Biochemist: A tryptophan sits on a strand at this site in the target, an acyl-CoA thioesterase from Verrucomicrobiales.

The target sequence is: MFFDTDCGGVVHNLAYLRMIETCRTRLAALMGMDLRGMSGTQVFPVVTRTEIDYKRPAKLGDWLVIRGRLDELARARFWCAFEMVRESDGTTLVTARQALALVAMPEGKPLRLPAEWAEKWG

The starting minibinder is: QKKRRFKVVALYKDDDGDVYIIVAEVQAKSEEEAEKAISILESYLKKRNKKLRAFLEELSESEGGTYEFELFIGLSNGTLLYIVRV

Predicted structure:
Amino acid sequence: MFFDTDCGGVVHNLAYLRMIETCRTRLAALMGMDLRGMSGTQVFPVVTRTEIDYKRPAKLGDWLVIRGRLDELARARFWCAFEMVRESDGTTLVTARQALALVAMPEGKPLRLPAEWAEKWG
Amino acid sequence: QKKRRFKVVALYKDDDGDVYIIVAEVQAKSEEEAEKAISILESYLKKRNKKLRAFLEELSESEGGTYEFELFIGLSNGTLLYIVRV
Repeated sequence: MFFDTDCGGVVHNLAYLRMIETCRTRLAALMGMDLRGMSGTQVFPVVTRTEIDYKRPAKLGDWLVIRGRLDELARARFWCAFEMVRESDGTTLVTARQALALVAMPEGKPLRLPAEWAEKWG
Repeated sequence: QKKRRFKVVALYKDDDGDVYIIVAEVQAKSEEEAEKAISILESYLKKRNKKLRAFLEELSESEGGTYEFELFIGLSNGTLLYIVRV
């Protein structure tokens, strides 16, 4: 089946990224990455890189299963991996990885990851 | 259009002793969509889970109006599932 290249692709791509962001926010909450009150300062995760492959489009009305997990921990950045699958036929539609850093506000200062993350999630 | 949402965070232990962290956000446009989403969850869990199913169906029915369905399930291995209809 040939892929139609009409002008709807940009909105289409943003929808996948929005769903991935929703999944990542919940993943962080599940893993106890509530960063408020950490070190007595406001600390925020900031996406520094997104790698995404759009393999097949979702059709309106599709049920999607998106899997998110912590993929890699480094000293100053961590990676989350995502896979989006159409439930009806198991087709992988989108895969992605995002790199995040922790930033202390209001200065915008990048931080090393807490040492306990490697023990807890490593 | 304004969506009605309710959120449940629960630890659920099944009859085999497996523990699930369930963060349910039920936003279903119809009872049919709610039923389908619950069926997808049950299929993923590989088992019908009568208590979980009854709980999610009750939650879905207790809100008036039309909802979009979003369901988040944390697995013990650190994976999150996000079930959504586009």

How do they meet?

Structural biologist: All structures and outcomes here are computed, and none has been measured. The binder's fifth strand pairs with the target's backbone at Leu64, Ile66 and Gly68, while its first helix covers that tryptophan, Trp63.

Biochemist: What do Glu33 to Lys and Leu81 to Ile together do to binding? Glu33, in the first helix, grazes target Trp63, and Leu81, in the fifth strand, rests on target Arg67.

Structural biologist: Predicted binding is about unchanged, so neither is kept. Lys33 has no lasting contact and Ile81 only brushes the target, while binder Arg53 gains a salt bridge to target Glu87. Gains and losses may cancel.

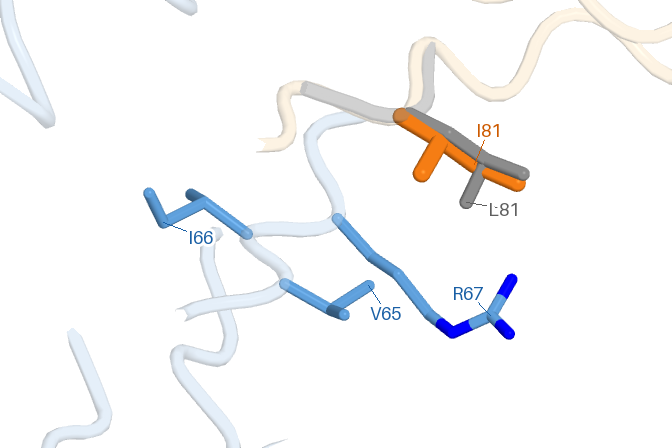
Leu81 to Ile, with the old side chain gray, the new one orange, and target Val65, Ile66 and Arg67 blue. Dashes in these pictures mark polar contacts in a single prediction; the text counts only contacts that most of the models share.

Biochemist: Is Tyr82 to Gln worth ordering? This fifth-strand ring lies against target Met19, Thr22, Cys23 and Ile66.

Structural biologist: Predicted binding drops, and the binder cannot be placed reliably. Glutamine probably covers that largely nonpolar patch poorly.

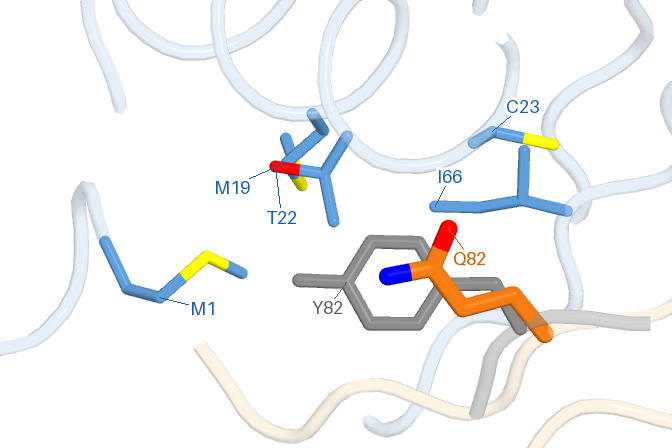
Tyr82 to Gln, with target Met19, Thr22, Cys23 and Ile66.

Biochemist: Where does Phe69 to Val land? That loop residue touches target Trp63.

Structural biologist: Far above the start in the predictions, making it the best design so far. Valine still touches Trp63, while binder Tyr44 gains target Val65 and binder Tyr67 gains target Met19. A smaller side chain may let its neighbours settle closer.

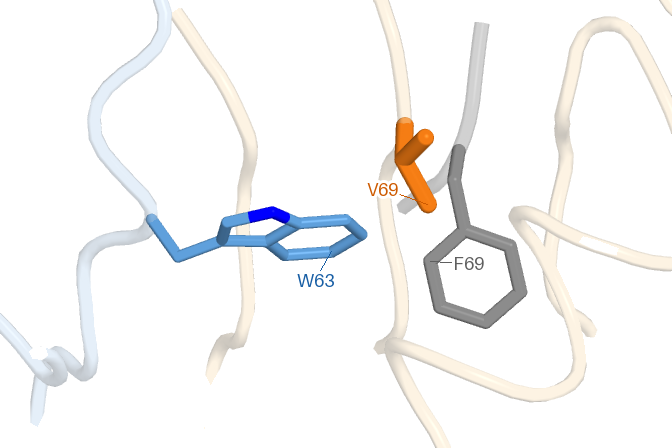
Phe69 to Val, with target Trp63.

Biochemist: With Val69 kept, what does Ile83 to Glu do? This fifth-strand residue also leans on target Trp63.

Structural biologist: Modelled binding becomes much weaker, with no dependable arrangement of the complex. Burying a carboxylate against the indole ring is probably costly.

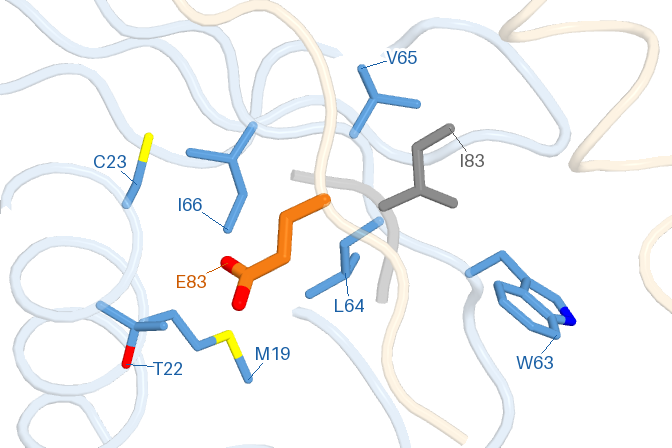
Ile83 to Glu, with target residues including Trp63, Leu64 and Val65.

Biochemist: Would Val84 to Thr bind better or worse? The valine, next along the strand, touches target Leu64 and hydrogen-bonds to its backbone.

Structural biologist: Better, by prediction, so it is carried forward. The backbone bond stays, the packing against Leu64 goes, and binder Ile83 reaches target Val65. Binder Arg48 no longer sits near target Arg67, which may ease repulsion.

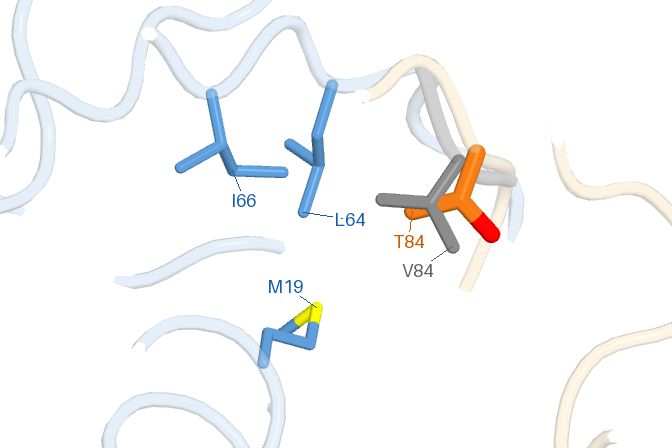
Val84 to Thr, with target Met19, Leu64 and Ile66.

Biochemist: Where does Tyr67 to Leu rank? This loop tyrosine now hydrogen-bonds to target Arg18 and touches target Met19.

Structural biologist: Far below the best design so far, as computed. Leucine holds neither contact, presumably because it lacks both the hydroxyl and the reach.

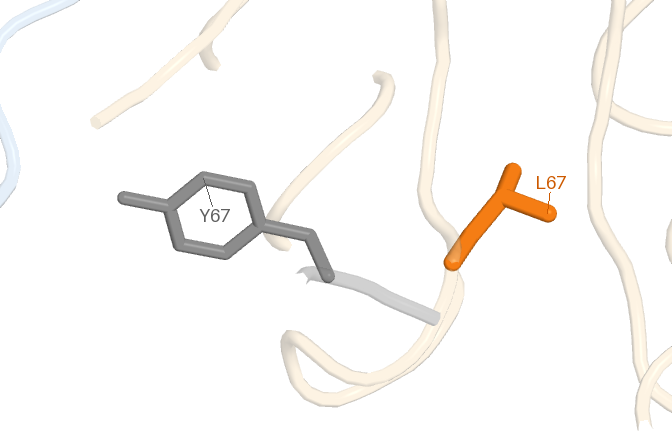
Tyr67 to Leu, with the old binder laid onto the new pose and no target residue close enough to draw.

Biochemist: What follows from Thr84 to Gly? The threonine pairs with target Leu64 through its backbone.

Structural biologist: Predicted binding weakens sharply, and the binder's placement becomes uncertain. Valine and threonine are beta-branched and favor strands, whereas flexible glycine probably loosens the pairing.

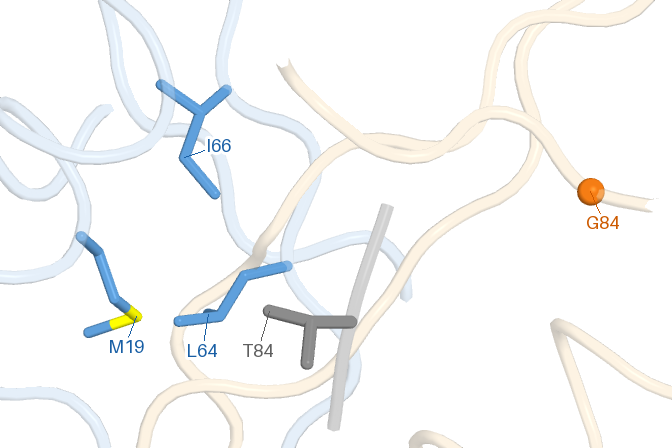
Thr84 to Gly, laid onto the earlier design's pose, with target Met19, Leu64 and Ile66.

Biochemist: Should I order Arg4 to Lys? That first-strand arginine has no regular partner on the target.

Structural biologist: It is expected to bind worse. Lysine has no partner either. Binder Arg48 again approaches target Arg67 and binder Ile83 loses target Val65, but nothing at the mutated position explains the result.

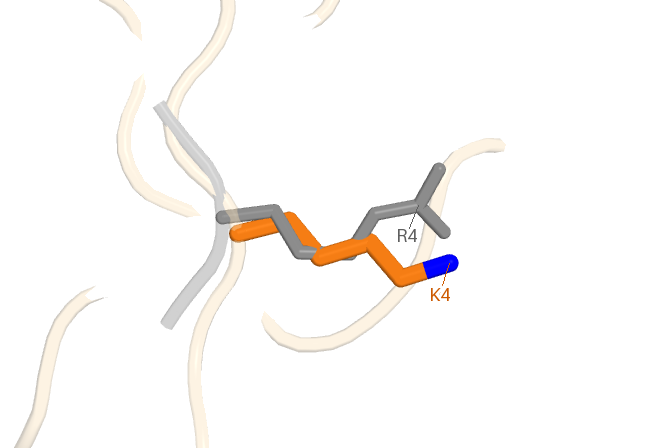
Arg4 to Lys, with no target residue near enough to show.

Biochemist: Where does Leu80 to Tyr stand? This fifth-strand leucine nestles against target Cys23, Arg26 and Leu27, with a backbone bond to target Gly68.

Structural biologist: Far below the best design so far in predicted binding. Tyrosine keeps that bond, adds one to the backbone of Cys23 and reaches target Phe82, but leaves Arg26. Binder Tyr44 also loses target Val65. Despite its new contacts, the ring may be too bulky for proper seating.

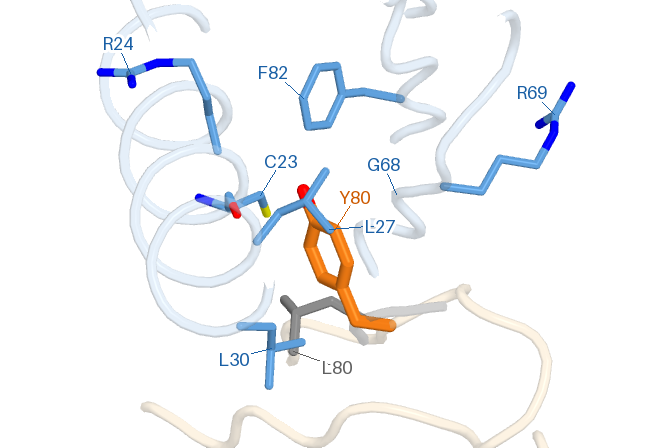
Leu80 to Tyr, with target residues including Cys23, Leu27, Gly68 and Phe82.

Biochemist: How does Tyr82 to Asn affect binding? That is the ring on target Met19, Thr22, Cys23 and Ile66.

Structural biologist: Computed binding becomes weaker. Asparagine retains Cys23 and Ile66, backbone bond included, but seems too short to reach Met19 and Thr22.

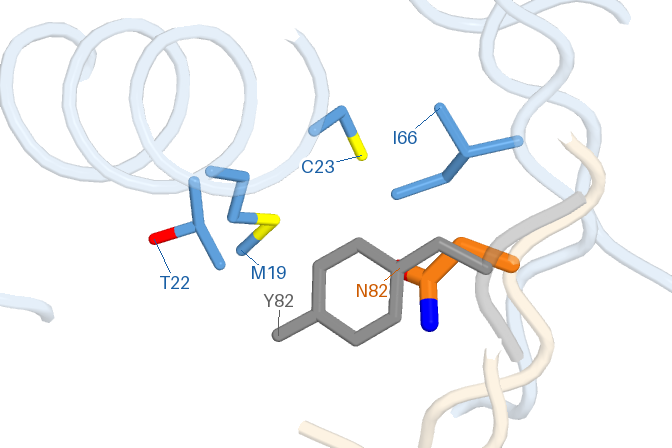
Tyr82 to Asn, with target Met19, Thr22, Cys23 and Ile66.

Biochemist: Is Tyr82 to Val, on the same patch, a better or worse choice than the best design so far?

Structural biologist: Much worse, the predictions say. Valine also keeps the backbone bond and loses target Met19 and Thr22. Being nonpolar and suited to a strand apparently cannot replace a broad ring.

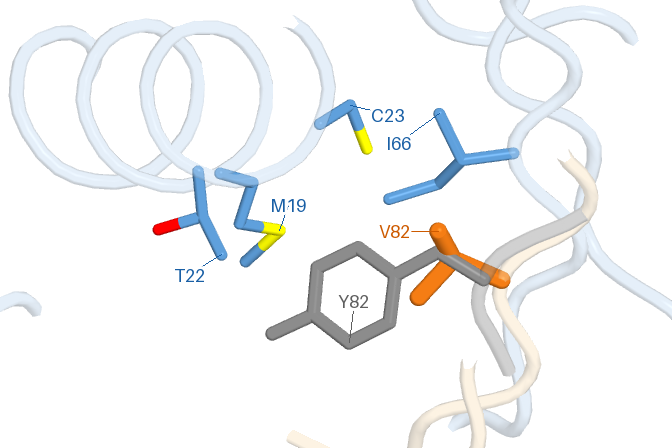
Tyr82 to Val, with target Met19, Thr22, Cys23 and Ile66.

Biochemist: Where does Ile40 to Tyr land? This first-helix residue sits against target Trp63 and Glu87.

Structural biologist: Far below the best design so far, as modelled. Tyrosine makes no stable contact, and binder Lys36 and Ala37 come off Trp63. Its bulk probably pushes the helix away.

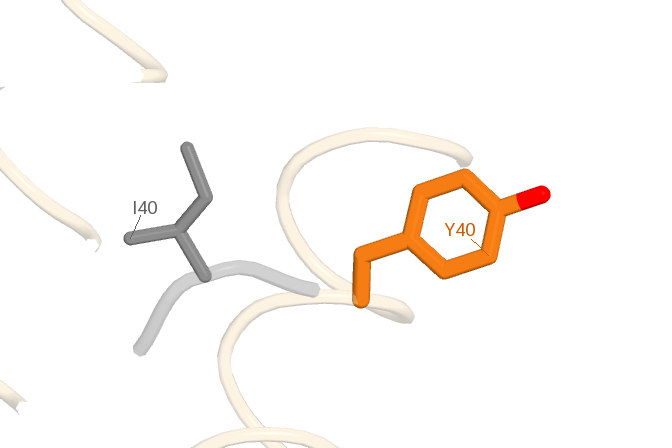
Ile40 to Tyr, with the old binder laid onto the new pose and no target residue within drawing range.

Biochemist: What is the consequence of Thr66 to Asp? This loop threonine only skims target Phe2 and Arg18.

Structural biologist: Predicted binding becomes much weaker. Aspartate finds no lasting partner. The charge may disturb the loop, but such faint contacts do not explain so large an effect.

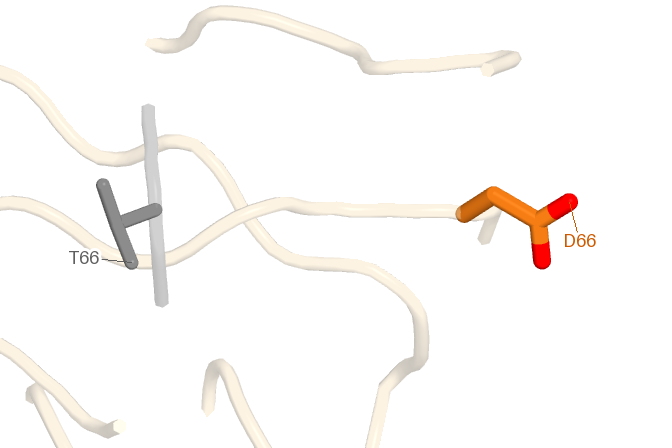
Thr66 to Asp, with the old binder laid onto the new pose and no target residue near enough to draw.

Biochemist: Would you order Tyr67 to Met, replacing the loop's contact with target Arg18 and Met19?

Structural biologist: No, binding is expected to drop. Methionine only grazes both. As with leucine, the likely problem is the missing ring and hydroxyl.

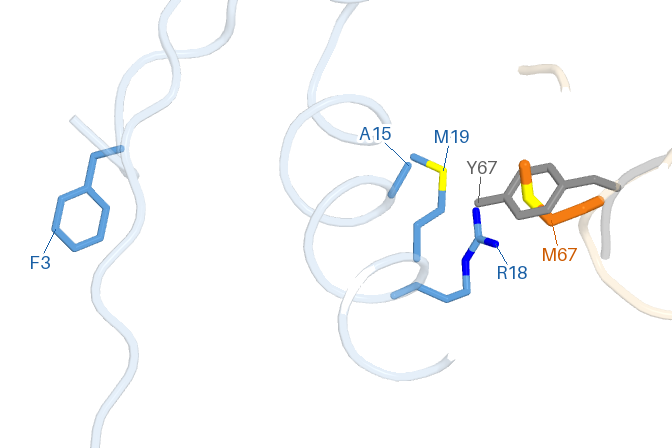
Tyr67 to Met, with target Phe3, Ala15, Arg18 and Met19.

Biochemist: Where does the mutant combining Ile40 to Val and Tyr82 to Trp rank? The isoleucine meets target Trp63 and Glu87, and the tyrosine target Met19, Thr22, Cys23 and Ile66.

Structural biologist: Above the best design so far in predicted binding, so both mutations are kept. Val40 holds both contacts, and Trp82 holds all but Cys23. Along the helix, binder Glu33 reaches target Trp63, binder Tyr44 reaches target Val85, and binder Lys47 hydrogen-bonds to the backbone of target Glu87. Valine may let the helix sit closer while tryptophan preserves aromatic cover, but neither can be credited alone.

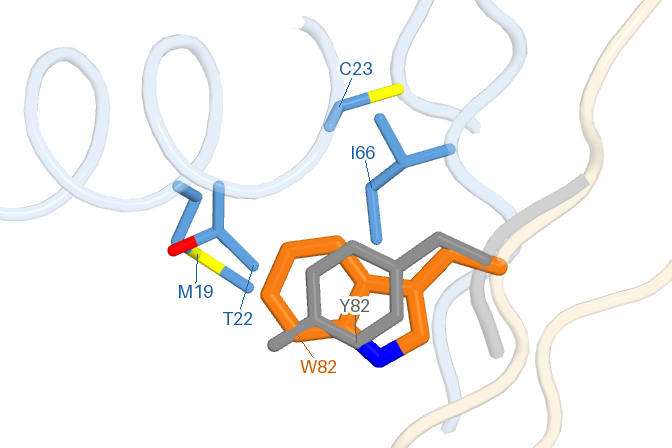
Tyr82 to Trp, with target Met19, Thr22, Cys23 and Ile66.

Biochemist: What does Thr66 to Glu do? The loop threonine now just brushes target Met1.

Structural biologist: Modelled binding becomes far weaker, with no trustworthy placement. Together with aspartate, this suggests the position tolerates negative charge poorly, though the contacts do not show why.

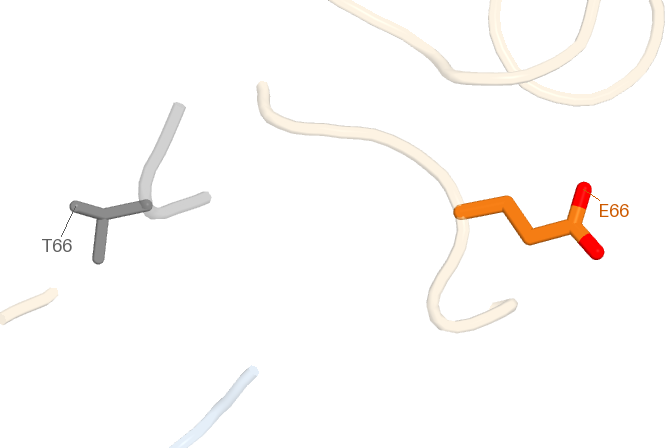
Thr66 to Glu, laid onto the earlier design's pose, with no target residue close enough to show.

Biochemist: Which design is best overall?

Structural biologist: The one carrying Ile40 to Val, Phe69 to Val, Tyr82 to Trp and Val84 to Thr. It is predicted to bind far better than the start, with a confidently modelled interface.

Its sequence is: QKKRRFKVVALYKDDDGDVYIIVAEVQAKSEEEAEKAISVLESYLKKRNKKLRAFLEELSESEGGTYEVELFIGLSNGTLLWITRV

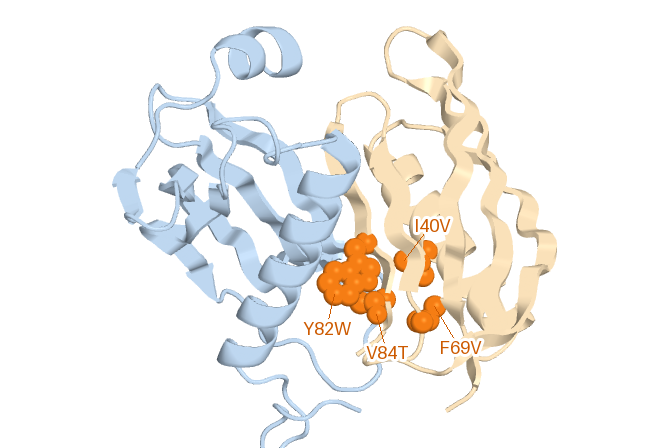
The whole final complex, with the target pale blue, the binder pale orange and side chains that differ from the start as orange spheres.

Biochemist: So what does this target want from a binder?

Structural biologist: The predictions favor a strand paired with target Leu64, Ile66 and Gly68. On that binder strand they prefer leucine at 80, a large aromatic at 82, nonpolar isoleucine at 83 and a beta-branched residue, ideally threonine, at 84. Around target Trp63 they favor compact nonpolar side chains at binder positions 40 and 69. The binder's loop does best keeping Thr66 and Tyr67, although neither is a firm contact in the final model.

They disfavor tyrosine at binder positions 40 and 80, smaller nonaromatic residues at 67 and 82, acids at 66 and 83, and glycine at 84.